User: The target is an ABC transporter Uup C-terminal domain-containing protein from metagenomes, possibly just one domain of it.

Target sequence: MEDLNELQKSIPSGGSATSTIADSQGVVSDNKLSYEAQKELNKKIKKMEKQVADCEKAIEELESAIAIVETKMGTVEGASDMSLYEQHQKLKMQLDRTVEEWEQSSIELDEIKTNG

Starting binder: KKKQKKKKSKKNKSKRKRLKQRMSQQKKRQAALAKKIKKLLKLAAAKGGGAKEILEFAKEYIRKLKEDMRKRQ

Model: The structures and effects discussed here come from a structural model, so they are plausible predictions that no measurement has verified.

User: What happens when the binder takes K8N and R29K?

Model: Predicted binding is reduced. K8 lies against the target's D110, near the like-charged K113, while N8 only grazes D110. R29 forms a salt bridge with the target's E70, but K29 finds no lasting partner despite keeping the charge. Arginine's longer reach may matter, though either swap could be responsible. The starting binder remains the working design.

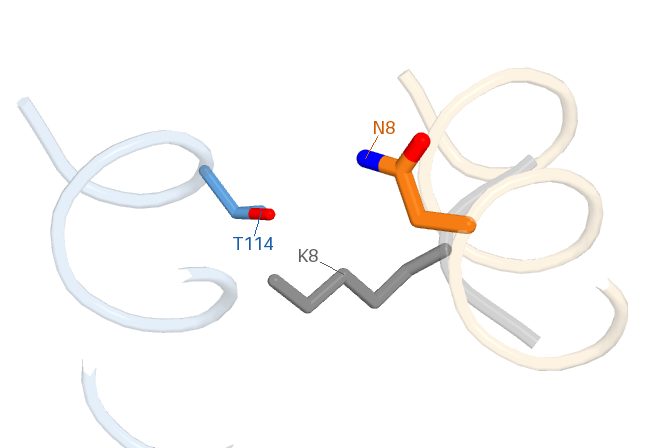
K8N near the target's T114, with the old side chain gray, the new one orange and target residues blue. Here and below, any dashes link polar atoms that lie close in one sampled model; the text follows the consensus of the predictions, so the two can differ.

User: What about L41K with F57I?

Model: This mutant is far less likely to bind, by the model, and has no reliable pose. In the working design, L41 rests on the target's A79, and F57 on its M82 and Y85. Adding a charge and removing an aromatic ring could both spoil this largely nonpolar patch. Neither swap is kept.

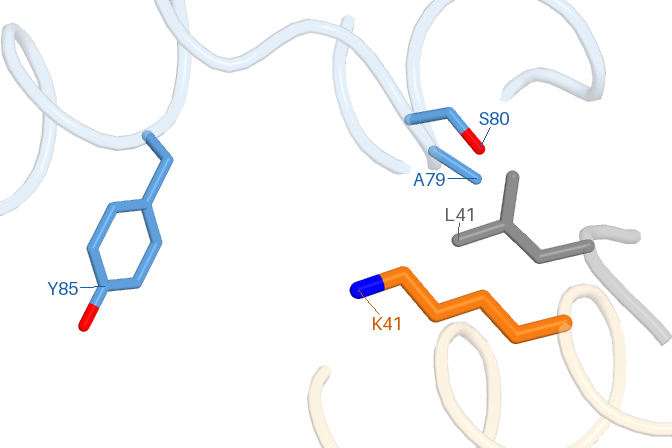
L41K with the target's A79, S80 and Y85.

User: And Q26R alone?

Model: Computed binding goes down. Q26 only brushes the target's I66 and L95, whereas R26 packs against L95 and forms a salt bridge with D96. Despite that and some gains elsewhere, the binder's Q30 loses its hydrogen bond to the target's E70, and the binder's L65 comes off the target's K92. The longer side chain seems to disturb its neighbours, so Q26 stays.

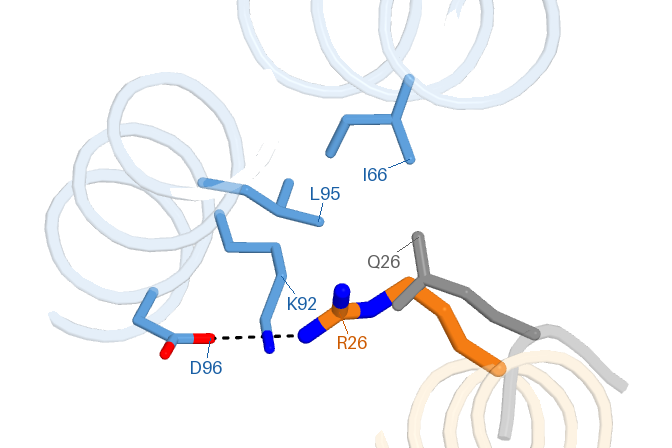
Q26R among the target's I66, K92, L95 and D96.

User: How do Q26W and I54L fare together?

Model: The modelled interface deteriorates sharply, leaving no trustworthy pose. Tryptophan may be too bulky where Q26 sits, by the target's I66 and L95, and leucine may alter the contact I54 makes with the target's S80. Their effects can't be separated, and both are dropped.

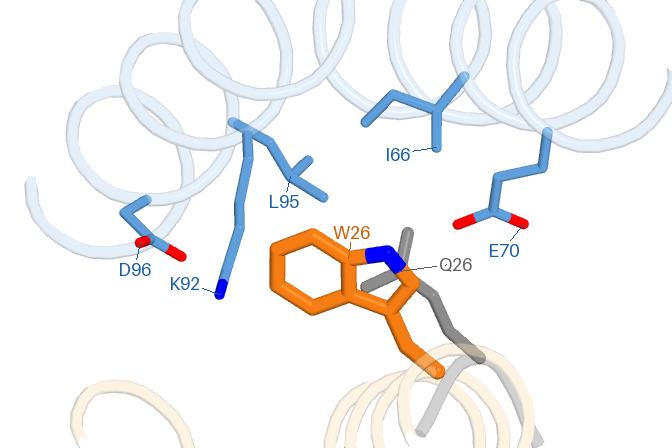
Q26W with the target's I66, E70, K92, L95 and D96.

User: What do N12L and I37L do?

Model: Predicted binding is improved. N12 skims the target's W102, S106 and D110, while L12 settles against S106, I107 and D110. I37 contacts the target's M73 and Y85, and L37 reaches A79 as well. The binder's L19, L40 and A58 also gain packing, on the target's I59, G74 and Y85 respectively, although the binder's R72 loses its salt bridge to D96. Better nonpolar fit is a likely reason, but neither swap can take the credit alone. This becomes the working design.

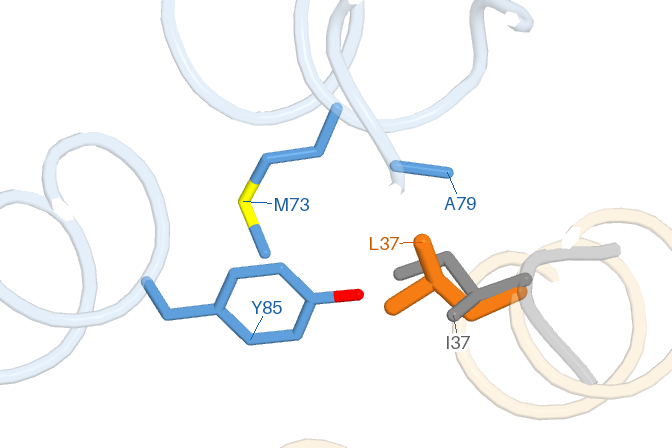
I37L beside the target's M73, A79 and Y85.

User: What does L40V do to that design?

Model: It makes the binder less likely to bind, by the model. L40 spreads over the target's G74, T75, V76 and A79, around a loop between helices. The shorter valine reaches only V76 and A79, and the binder's Q30 loses its contacts with the target's E70 and H88. Leucine's length appears useful for covering the loop, and it is retained.

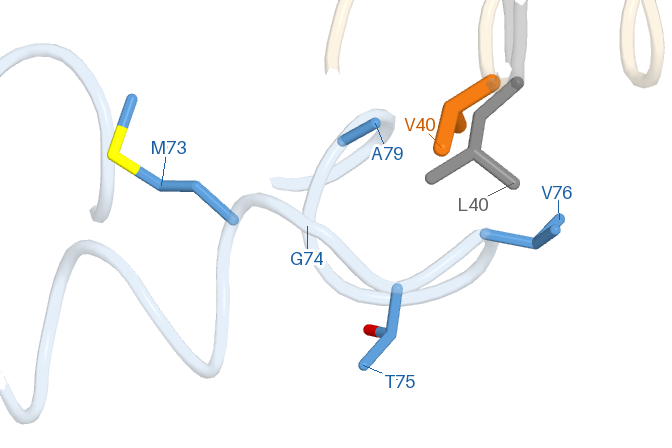
L40V with the target's M73, G74, T75, V76 and A79.

User: Suppose the swaps are K36Q and L41R.

Model: Computed binding goes down steeply, and the model cannot place the binder with confidence. K36 lies against the target's G74 and hydrogen bonds to its backbone, which a shorter glutamine might not manage. R41 puts a charge where leucine meets the target's A79. Either could do the damage, and neither goes forward.

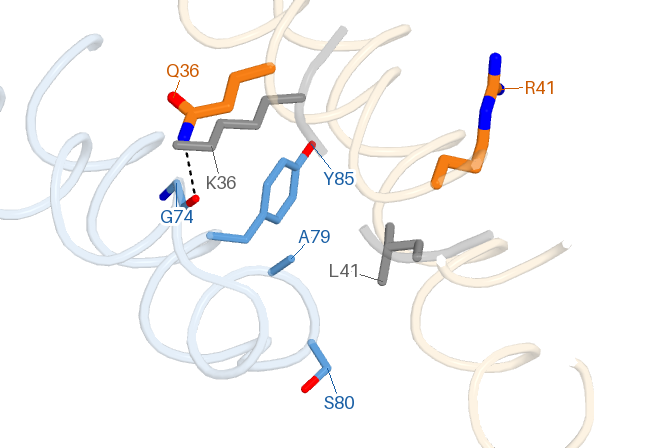
K36Q and L41R with the target's G74, A79, S80 and Y85.

User: How about K5N with L33K?

Model: Predicted binding is greatly reduced, again without a dependable pose. K5 touches the target's T114 at the edge of the interface, while L33 sits more centrally, against E70 and M73. Lysine might seem a good partner for E70, but it replaces a hydrophobic contact with methionine. That makes L33K the likelier culprit, though this mutant doesn't isolate it. The working design stands.

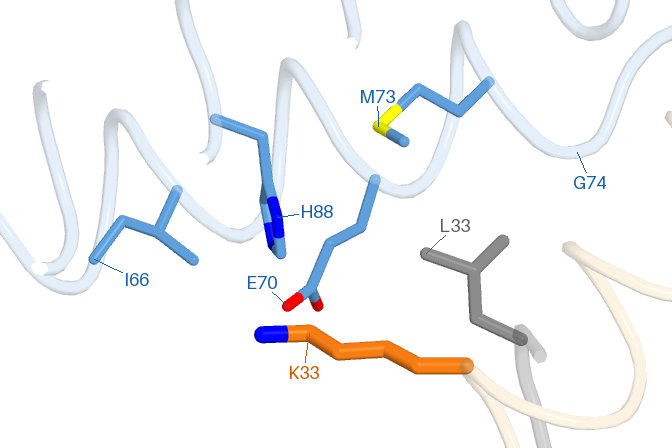
L33K by the target's I66, E70, M73, G74 and H88, with the mutant laid onto the earlier pose.

User: What comes of K8G and Q30N?

Model: The modelled interface deteriorates badly. K8 by now barely reaches the target's D110, and G8 has no stable contact. Q30 hydrogen bonds to the target's E70 and K92 and packs against H88 and K92, but N30 keeps only the bond to K92. The binder's K36 also loses its hydrogen bond to G74, and its D68 the salt bridge to K92. Asparagine is probably too short to span the site, though glycine may also loosen the binder's helix. Both swaps are discarded.

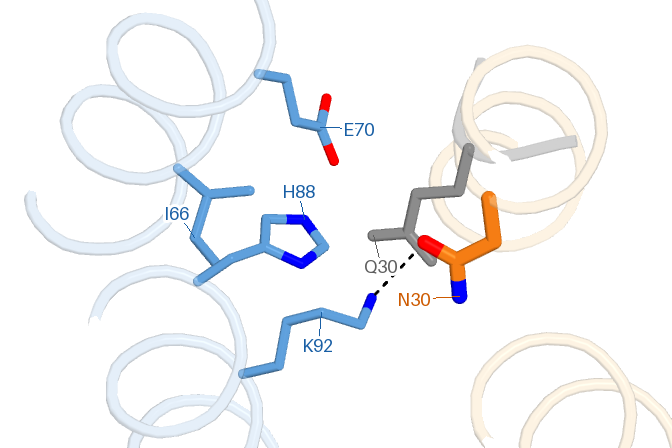
Q30N among the target's I66, E70, H88 and K92.

User: What does F57I do by itself?

Model: Computed binding goes down. F57 contacts the target's M82 and Y85, whereas I57 holds only M82, and the binder's L40 slips off V76. The ring is probably what reaches the tyrosine, so F57 stays. The loss is milder than with L41K alongside, suggesting that the lysine adds harm, although the working design differs between those comparisons.

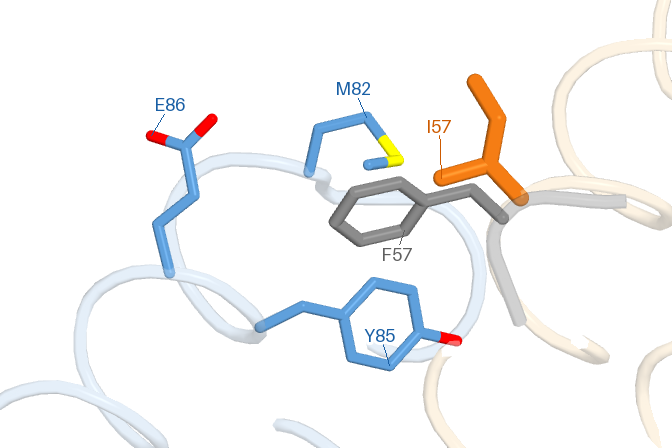
F57I with the target's M82, Y85 and E86.

User: And K8A with L65I?

Model: Predicted binding is essentially unchanged. A8 gives up K8's faint touch on the target's D110, and I65 only grazes the target's K92, where L65 packs against it. The binder's L40 and A58 lose some packing too, and the contacts don't explain why this costs so little. With no gain, the working design stays as it is.

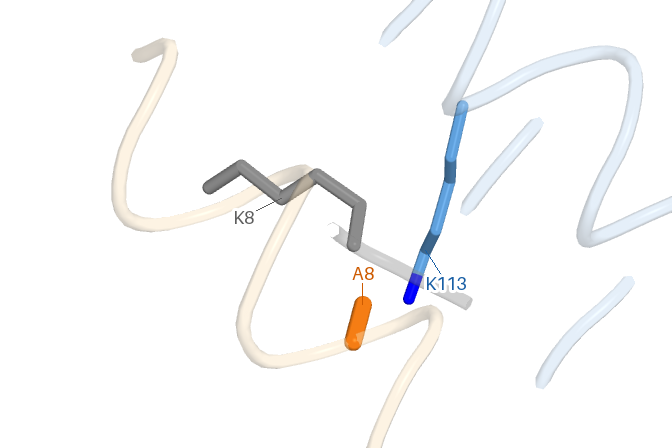
K8A near the target's K113, with the old binder laid onto the new pose.

User: What is the effect of Q26Y?

Model: The mutant is much less likely to bind, by the model. Q26 now rests on the target's I66, and Y26 adds L95, while the binder's R72 regains its salt bridge to D96. However, the binder's Q30 loses its hydrogen bond to E70 and its packing on H88. Together with the arginine and tryptophan mutants, this suggests that a large residue at 26 crowds the site Q30 needs. Glutamine is kept.

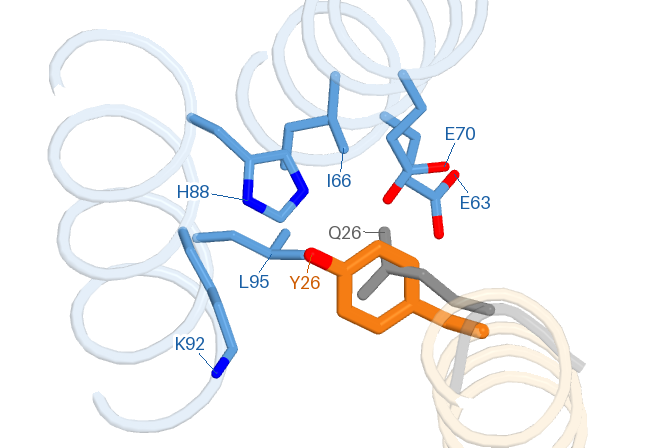
Q26Y with the target's E63, I66, E70, H88, K92 and L95.

User: How does R29W with L41Q turn out?

Model: Computed binding goes down heavily, and no convincing pose emerges. Tryptophan cannot reproduce R29's salt bridge to the target's E70, and glutamine makes the contact with its A79 polar. Every mutant with a polar residue at 41 loses its pose, but each carries another swap, so that position's role remains an inference. This pair is left behind.

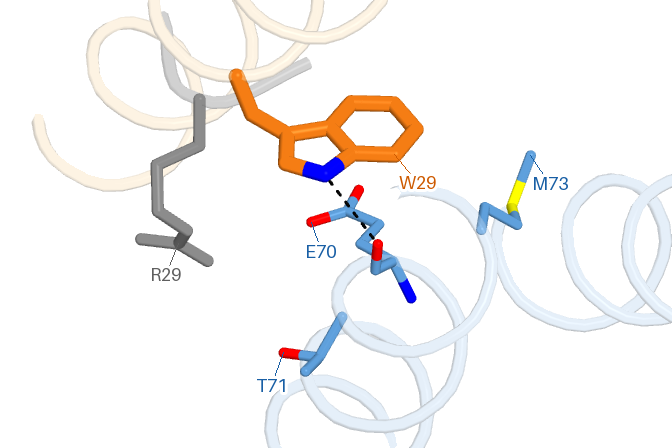
R29W beside the target's E70, T71 and M73.

User: What about L19M?

Model: The modelled interface improves. M19 touches the same target residues as L19, namely I59, V99 and W102. The gains are nearby, where the binder's R16 now packs against the target's E103, and its M23 against V99. Methionine is flexible and unbranched, which may let the helix seat better on this hydrophobic patch. L19M joins the working design.

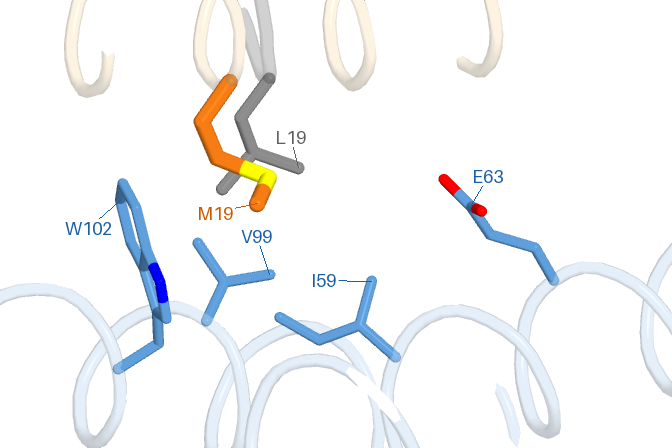
L19M among the target's I59, E63, V99 and W102.

User: Does K5S make a difference?

Model: The model leaves predicted binding about the same. S5 loses K5's contact with the target's T114, while the binder's S9 picks up a hydrogen bond to D110. This end of the helix seems tolerant, which fits the suspicion that L33K causes the trouble when paired with K5N. The swap is not adopted.

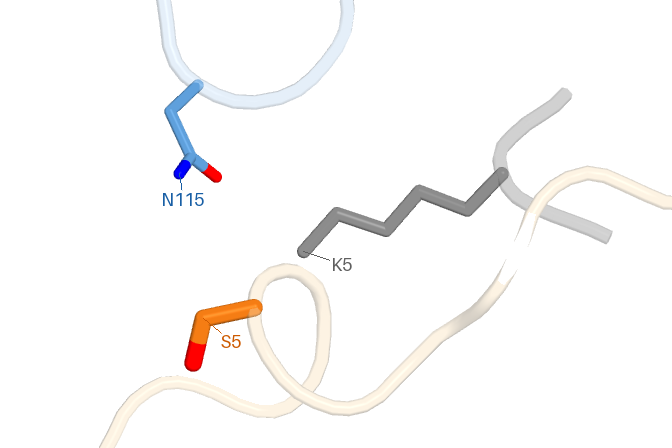
K5S near the target's N115, with the old binder laid onto the new pose.

User: What happens with K27R and I54F?

Model: This mutant is more likely to bind, by the model. Neither lysine nor arginine at 27 has a steady target contact. I54 touches only the target's S80, while F54 extends to M82 and Y85, and the binder's L65 gains contact with H88. The ring's wider coverage is the likelier explanation, though no mutant tests it alone. Both swaps are carried forward.

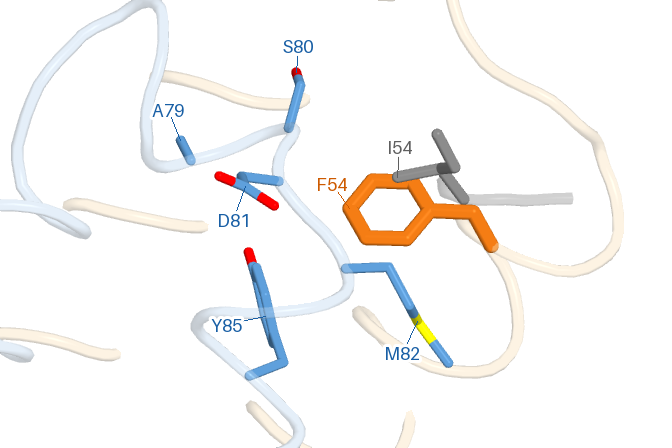
I54F with the target's A79, S80, D81, M82 and Y85.

User: Which design is best overall?

Model: That last one, which differs from the start by N12L, L19M, K27R, I37L and I54F. Its predicted binding is greatly improved over the starting binder's, and the model is confident in its interface.

Final binder: KKKQKKKKSKKLKSKRKRMKQRMSQQRKRQAALAKKLKKLLKLAAAKGGGAKEFLEFAKEYIRKLKEDMRKRQ

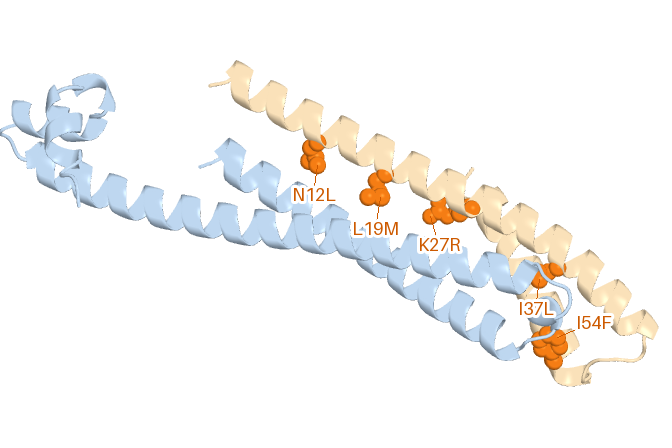
The whole final complex, with the target pale blue, the binder pale orange and side chains that differ from the start as orange spheres.

User: So what does this target want from a binder?

Model: The predictions favor well-fitted nonpolar side chains in two regions. Around the target's M73, V76, A79, M82 and Y85, they favor leucine at binder positions 33, 37 and 40 and phenylalanine at 54 and 57. Further along, they favor methionine at 19 against the target's I59, V99 and W102, supported by the binder's M23, and leucine at 12 against I107. The evidence is firmest for 19, 40 and 57, each changed alone.

Between these regions, the models favor a polar side chain with enough reach: the binder's Q30 links the target's E70 and K92, with the binder's Y61 hydrogen bonding to H88 nearby. The binder's K36 bonds to the backbone of G74, and its K15, R16, R22 and D68 form salt bridges with the target's E56, E103, E63 and K92 respectively. Binder positions 5 and 8 look more forgiving.

The predictions argue against large residues at 26, even when they add contacts, and against smaller ones at 40 and 57. More tentatively, since those swaps come in pairs, they also disfavor shortening Q30, replacing R29 or K36, and putting charged or polar side chains at 33 or 41.